The surface this nanobody covered was a stretch of beta sheet, an adjoining N-terminal helix and a few nearby loop residues on a bacterial HigB family toxin, from a type II toxin-antitoxin system. Every structure and binding outcome we will discuss was computed rather than measured.

The target sequence was: MHWYRTLKSAQVGSFAELRALFPSADQVGSLTVFNIGGNTARLIAAVHYNRQKVYIRAVLTHAEYDKGAWKE

The starting nanobody was: QVQLVESGGRLVQTGGSLRLSCAASGDISSILLMGWFRQAPGKEREFVAAIYWSVGVPYYADSVAGRFTISRDNAKNTVALQMNSLKPEDTAIYYCAAELLGNPDDDFDYWGQGTQVTVSS

A model of the two together, with the target as the first chain:
């Protein structure tokens, strides 16, 4: 889990700091979207900067991601 | 709860190949990752390979990249580890492990009992 170890060790405090590590990351509402597997899939997480916690909500194909069901 | 059962460990010669299998049962609907770890005598358990269950995206430890391939079969709720070009240093007990969604920290949540792989020179 390369992206998670990078994120955990960096202890970022904001989305701006997070995007410095993961330039392709996106923020959609309260959720953060990561590209994994060299853009093979999308990982949806809730990142709680103040508590340094990450909650992984889903891992989706591009087609599943584009449907937007994960936003609900 | 998730139950994991490994199989396929045996004695093989250097340069040989071996395929391990891991069957998952129980509350498997929320699996994020399935993977393999190994522990040689006198050493700490180390990561080998894992696969994102829902999308089939694999990743590997540097020591096995190019020699080992992890794959999944969602219809059978199994993962396999194809091990090629085996070396004596691959000798270890191999453990199947699973991590659930919403639990991103530390080690995997569930572990099998292990299967012994021995690579002779």
């Amino acid at each position: 889990m390369h992206w998670y170890r990078t994120l955990k060790s960096a202890q970022v405090g904001s989305f701006a700091e997070l995007r410095a590590l993961f330039p392709s990351a996106d923020q959609v509402g309260s959720l953060t979207v990561f590209n994994i597997g060299g853009n093979t899939a999308r990982l949806i997480a809730a990142v709680h900067y103040n508590r340094q916690k990450v909650y992984i909500r889903a891992v989706l194909t591009h087609a599943e991601y584009d449907k937007g069901a994960w936003k609900e | 709860q998730v139950q994991l059962v490994e199989s396929g460990g045996r004695l093989v010669q250097t340069g040989g190949s071996l395929r391990l299998s891991c069957a998952a049962s129980g509350d498997i609907s929320s699996i994020l990752l399935m993977g393999w770890f190994r522990q040689a005598p006198g050493k700490e358990r180390e990561f080998v390979a894992a696969i994102y269950w829902s999308v089939g995206v694999p990743y590997y430890a540097d020591s096995v990249a190019g020699r080992f391939t992890i794959s999944r079969d969602n219809a059978k709720n199994t993962v396999a580890l194809q091990m090629n070009s085996l070396k004596p240093e691959d000798t270890a007990i191999y453990y199947c492990a699973a991590e659930l969604l919403g639990n991103p920290d530390d080690d995997f949540d569930y572990w099998g009992q292990g299967t012994q792989v021995t690579v002779s020179s």

Numbering ran sequentially along each chain, without an antibody scheme. In the nanobody's CDR1, L32 touched target I56 and L33 touched target M1. CDR2 reached from target M1 and W3 to the region around V59, while CDR3 met target Y4, K8 and I56. Each design mutated the best nanobody so far, which we will call the incumbent.

We began with V55W/E99D. V55, in CDR2, nestled against target A41, V59, L60 and T61, while E99, in CDR3, only grazed target M1. The design ranked far worse, and no reliable binding pose emerged. Tryptophan may have been too large for the valine's niche, but the two mutations were not separated.

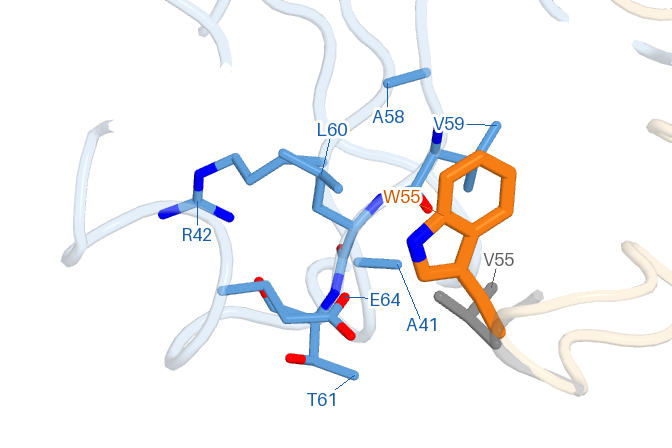
V55W is overlaid on the earlier pose near target A41, V59, L60 and T61, with the old side chain gray, the new one orange and the target blue. In every panel, a dashed line is a polar contact in that particular model; the text follows the consensus of the predictions, so the two can differ.

V55A/P104D shrank that same valine and replaced a CDR3 proline that lay against target Y4 and I56, its backbone hydrogen-bonded to Y4. This pair underperformed badly in silico. The complex could not be placed with confidence, perhaps because both mutations removed nonpolar surface from the interface.

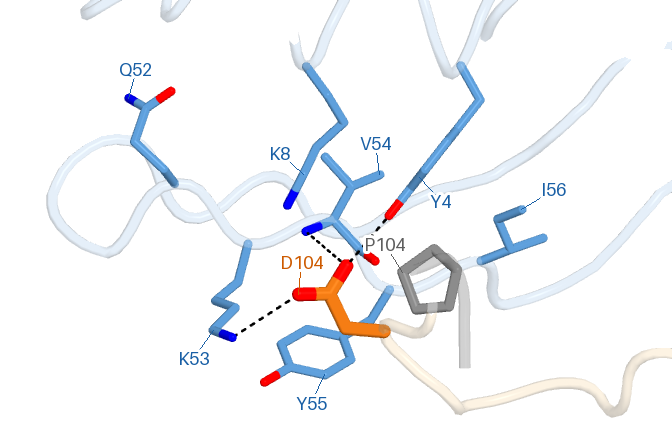
P104D is shown with target Y4, K53, Y55 and I56.

G102N changed a CDR3 glycine whose backbone hydrogen-bonded to the backbone of target I56. It ranked better and became the incumbent. Asparagine kept that bond, while binder P104 shifted from target Y4 and I56 to K53 and Y55, and binder Y52 gained a hydrogen bond to target H2. Replacing a flexible glycine plausibly settled the loop in a more favorable position.

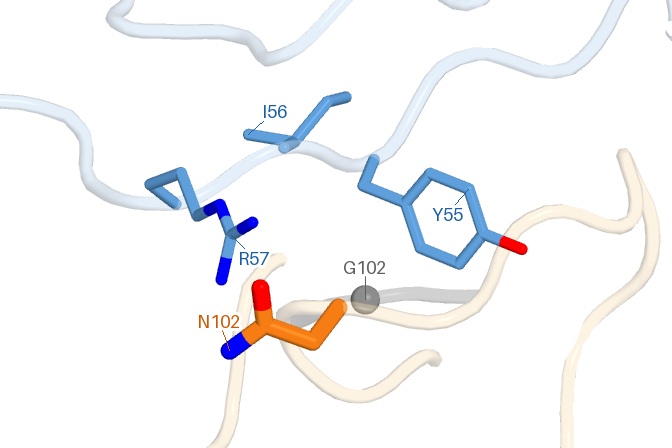
G102N appears beside target Y55, I56 and R57.

Next came V57F/N102R. V57, in CDR2, lightly brushed target G37, T40 and A41, and N102 held the backbone bond to target I56. The modelled interaction got much weaker. Phenylalanine rested on target G37 and T40, and arginine kept the backbone bond but lay against target R57. Repulsion between those positive charges was a likely cost, though the phenylalanine may have contributed.

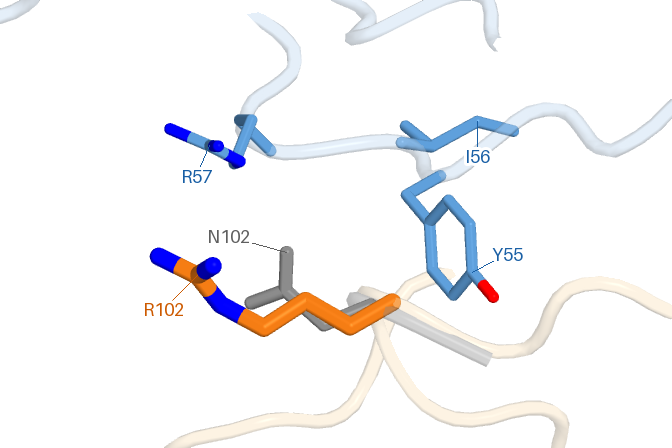
N102R is drawn with target Y55, I56 and R57.

Y59H/P104V replaced a CDR2 tyrosine now touching target H2 and the proline touching target K53 and Y55. Together they were predicted to be very damaging. Valine kept the proline's partners, but histidine made no lasting contact, and binder Y52 lost its bond to target H2. Either the tyrosine's reach or the proline's rigidity could have mattered.

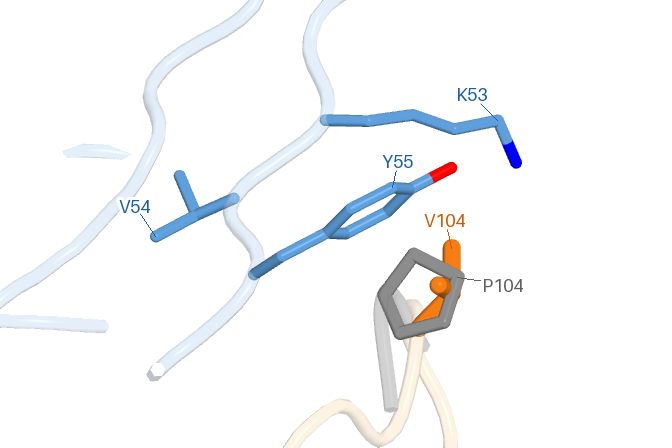
P104V is shown alongside target K53, V54 and Y55.

In Y52D/N103F, the outgoing CDR2 tyrosine hydrogen-bonded to target H2 and W3 and leaned on I36, L43 and V59, whereas N103, in CDR3, scarcely reached target V54. The design ranked far below the incumbent and gave no trustworthy pose. A charged aspartate probably suited that hydrophobic patch poorly, although it was not tested alone.

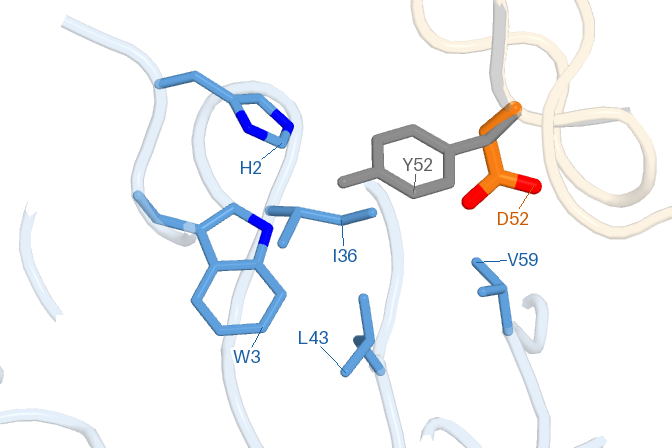
Y52D is overlaid on the earlier pose among target H2, W3, I36, L43 and V59.

V57I added one carbon to the valine that skimmed target G37, T40 and A41. It was predicted to be harmless, with no real gain, so the incumbent stayed. Isoleucine reached target I36 and G37, but extra contact there apparently counted for little.

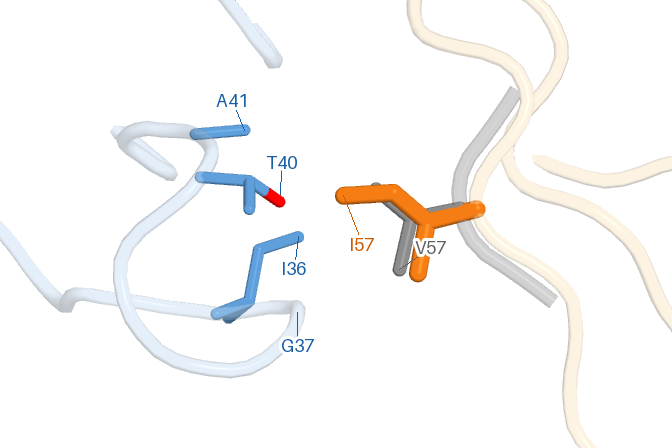
V57I appears with target I36, G37, T40 and A41.

Y59T/D106Y changed the tyrosine beside target H2 and a CDR3 aspartate now resting on target Y4. This design underperformed in silico. The new tyrosine touched target Y4 and V54, but threonine had no stable partner, and binder Y52 again lost its bond to target H2. Both smaller replacements at 59 had lost contact, suggesting that the tyrosine's reach was useful.

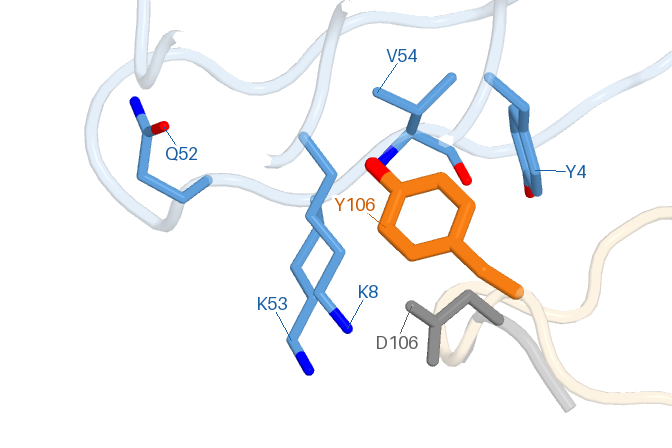
D106Y is shown near target Y4, K8 and V54.

Y52W/N102Y enlarged both the ring beside target W3 and the residue bonded to target I56. It ranked far worse. Tryptophan still covered target I36, L43 and V59 but made neither of the old hydrogen bonds, and tyrosine at 102 lost the backbone pairing. The added bulk seemed to cost polar interactions that depended on precise geometry.

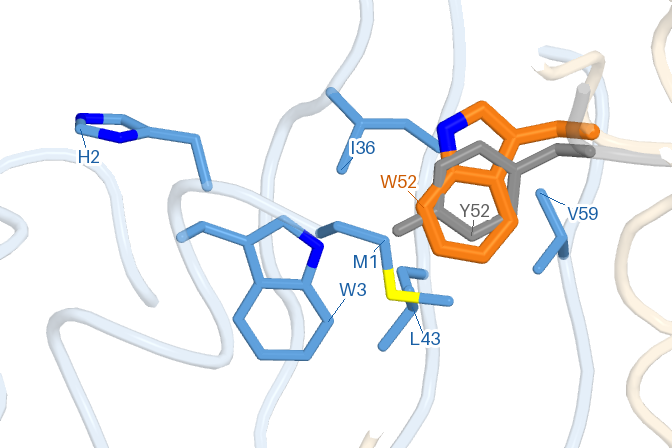
Y52W is drawn among target H2, W3, I36, L43 and V59.

Y52L/S54W replaced the same tyrosine along with a CDR2 serine that hydrogen-bonded to the backbone of target V59. The pair was predicted to be highly damaging, and its pose was uncertain. One possible reason was that tryptophan could not fit where a small serine had approached the target's main chain.

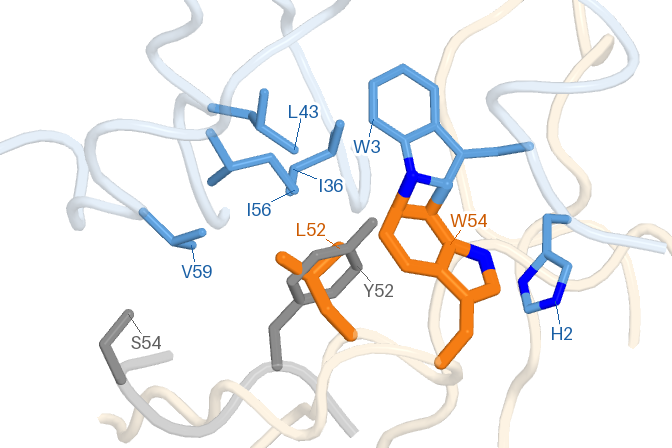
Y52L and S54W appear with target W3, I36, I56 and V59.

Y52L/D106G put the same leucine at the patch around target W3 and V59 and removed the aspartate side chain lying on target Y4. It outperformed the incumbent in silico, and both mutations were carried forward. Leucine sat against target W3 and V59, and the glycine backbone hydrogen-bonded to target K8. Binder Y59 moved from target H2 to M1 and bonded to W3, while binder L33 reached target Y4. Smaller residues may have let their neighbors settle closer, though neither earned sole credit. In hindsight, S54W looked the likelier problem in the previous design.

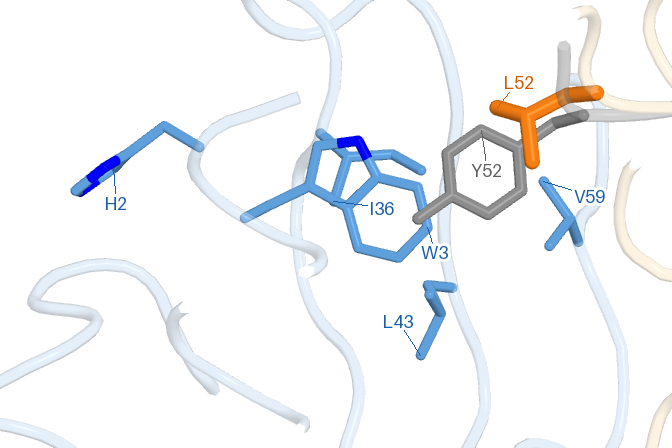
Y52L is shown with target H2, W3, I36, L43 and V59.

G106M then gave a long side chain to the glycine bonded to target K8. It was predicted to be tolerated, ranked about level, and was not kept. Methionine touched target Y4, L7, K8 and I56, with backbone bonds to Y4 and K8. However, target K8 swapped its salt bridge from binder E99 to D107 and lost a bond to binder N103, so gains and losses may have cancelled.

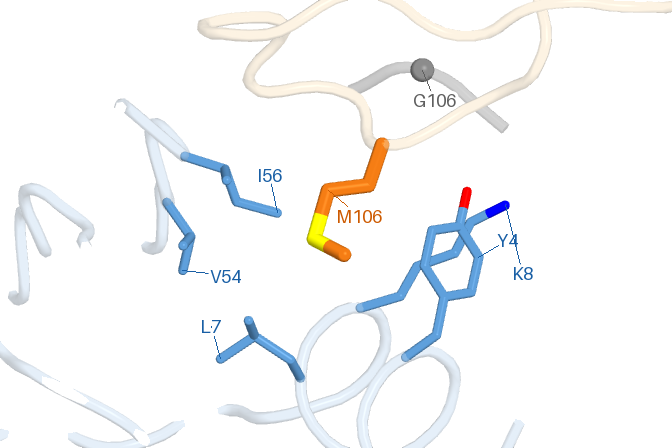
G106M appears beside target Y4, L7, K8 and I56.

M34V/L52V altered a CDR1 methionine with no persistent target contact and the leucine touching target W3 and V59. The modelled interaction got stronger, making this the incumbent. Valine at 52 kept only target V59, and binder L33 took up contact with W3. The shorter side chain may have made room, or M34V may have adjusted CDR1 from within.

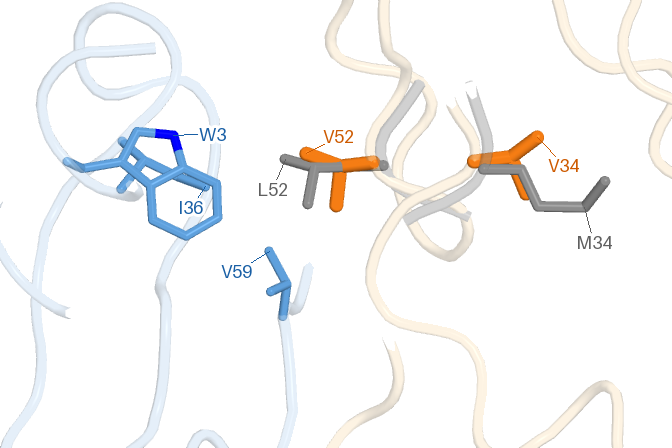
L52V and M34V are drawn with target W3, I36 and V59.

V57I/G106M revisited the valine near target G37 and the glycine bonded to target K8. The ranking hardly moved, and the incumbent remained. Isoleucine again met target I36 and G37, and methionine met Y4, L7 and K8. Those additions were perhaps offset by losses, including the salt bridge from binder E99 to target K8.

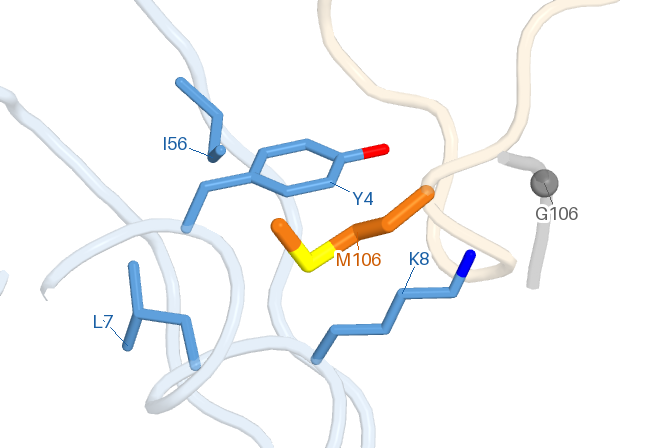
G106M is shown with target Y4, L7, K8 and I56.

E99R/D107S replaced two CDR3 acids. E99 lay on target Y4 and formed that salt bridge, while D107 hydrogen-bonded to Y4. The modelled interaction weakened sharply. Arginine still touched Y4 but could not pair with K8, and serine made no consistent contact. Making the loop more positive beside a lysine was the likely trouble.

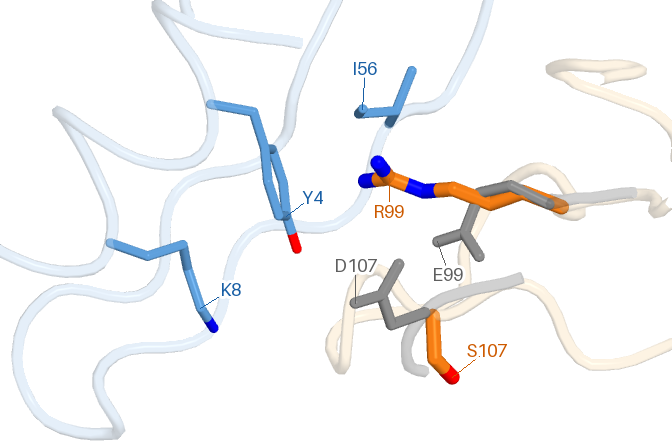
E99R and D107S appear near target Y4, K8 and I56.

V55H changed only the valine seated among target A41, V59, L60 and T61. It ranked far worse. Histidine gained hydrogen bonds to target E64 and the V59 backbone but lost contact with A41. This niche apparently valued a snug nonpolar fit over extra hydrogen bonds, consistent with the earlier tryptophan and alanine designs.

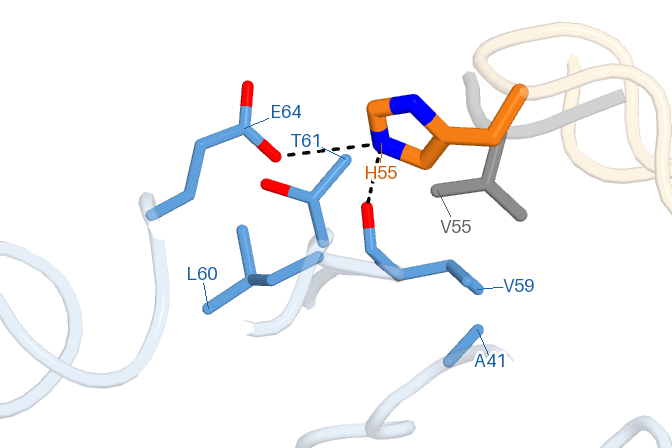
V55H is drawn among target A41, V59, L60, T61 and E64.

V57I returned on its own, at the valine still skirting target G37, T40 and A41. The predicted effect was neutral, and valine stayed. Isoleucine once more reached target I36 and G37, reinforcing the impression that this contact added little.

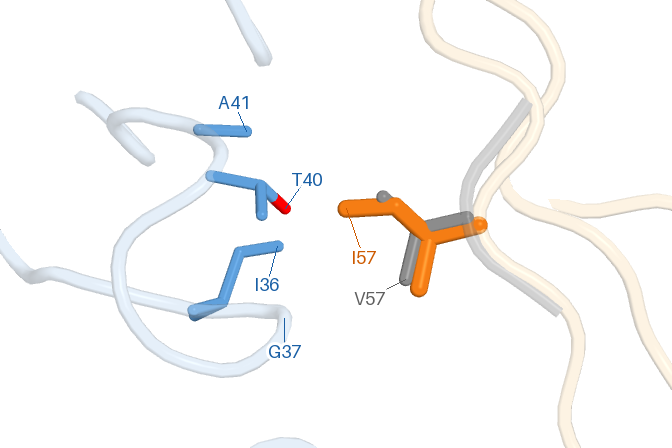
V57I is shown beside target I36, G37, T40 and A41.

V52Y/G106D restored two starting residues, replacing the valine on target V59 and the glycine bonded to target K8. It underperformed by a wide margin in silico. Tyrosine regained target W3, I36 and L43, but aspartate touched Y4 without the K8 bond, and binder L33 lost both W3 and Y4. This supported the idea that the smaller pair helped neighboring residues engage.

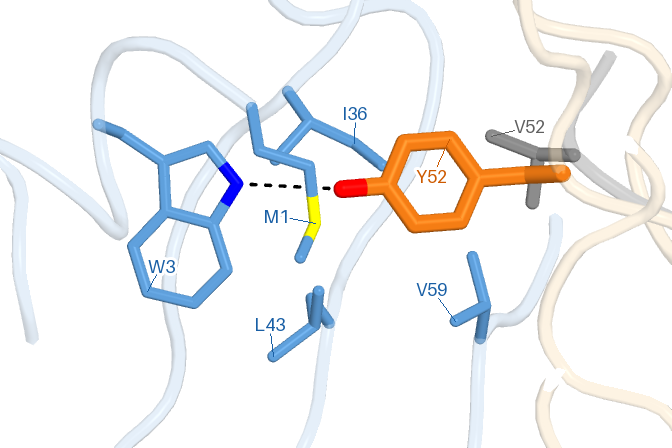
V52Y appears with target M1, W3, I36, L43 and V59.

V57R/G106D placed charges at the valine near target G37 and at that same glycine beside target K8. The combination was predicted to be severely damaging. With no dependable pose, contacts could not explain the result, although G106D had now appeared in two large setbacks.

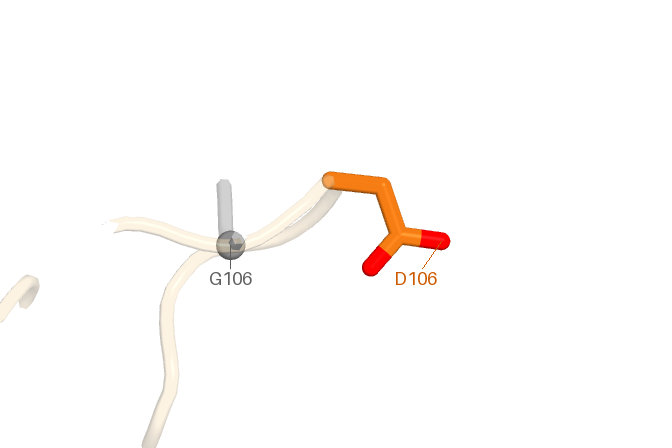
G106D is overlaid on the earlier pose, with no target residue close enough to draw.

The best design was therefore the one reached with M34V/L52V, which carried M34V/Y52V/G102N/D106G relative to the start. It ranked far better than the starting nanobody, and its interface was predicted with confidence.

Its sequence was: QVQLVESGGRLVQTGGSLRLSCAASGDISSILLVGWFRQAPGKEREFVAAIVWSVGVPYYADSVAGRFTISRDNAKNTVALQMNSLKPEDTAIYYCAAELLNNPDGDFDYWGQGTQVTVSS

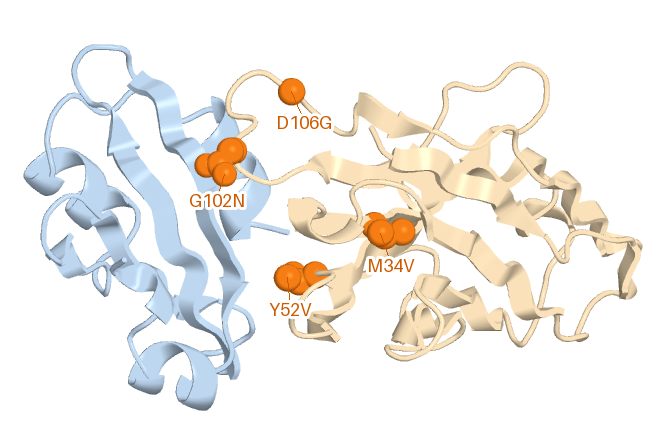
The whole final complex shows the target in pale blue, the binder in pale orange and the mutated side chains as orange spheres.

So what did this target want from a binder? Along the sheet, the predictions favored a compact nonpolar valine at binder position 55, a small serine at 54 bonded to the backbone of target V59, and asparagine at 102 paired with the backbone of target I56. They preferred valine at 52 with glycine at 106, where methionine was also tolerated. In that arrangement, binder L33 and Y59 covered target M1 and W3. At the helix, they favored keeping the acidic binder pair E99 and D107 facing target Y4 and K8.

The predictions argued most directly against histidine at binder position 55. With less certainty, because the mutations came in pairs, they discouraged bulk at 52, 54, 55 and 102, charge at 52, shortening Y59, replacing P104, and positive charge near target K8 or R57. Extra contact at binder positions 57 and 106 brought no predicted gain on this surface, which seemed to reward modest side chains that left room for backbone hydrogen bonds and for their neighbors.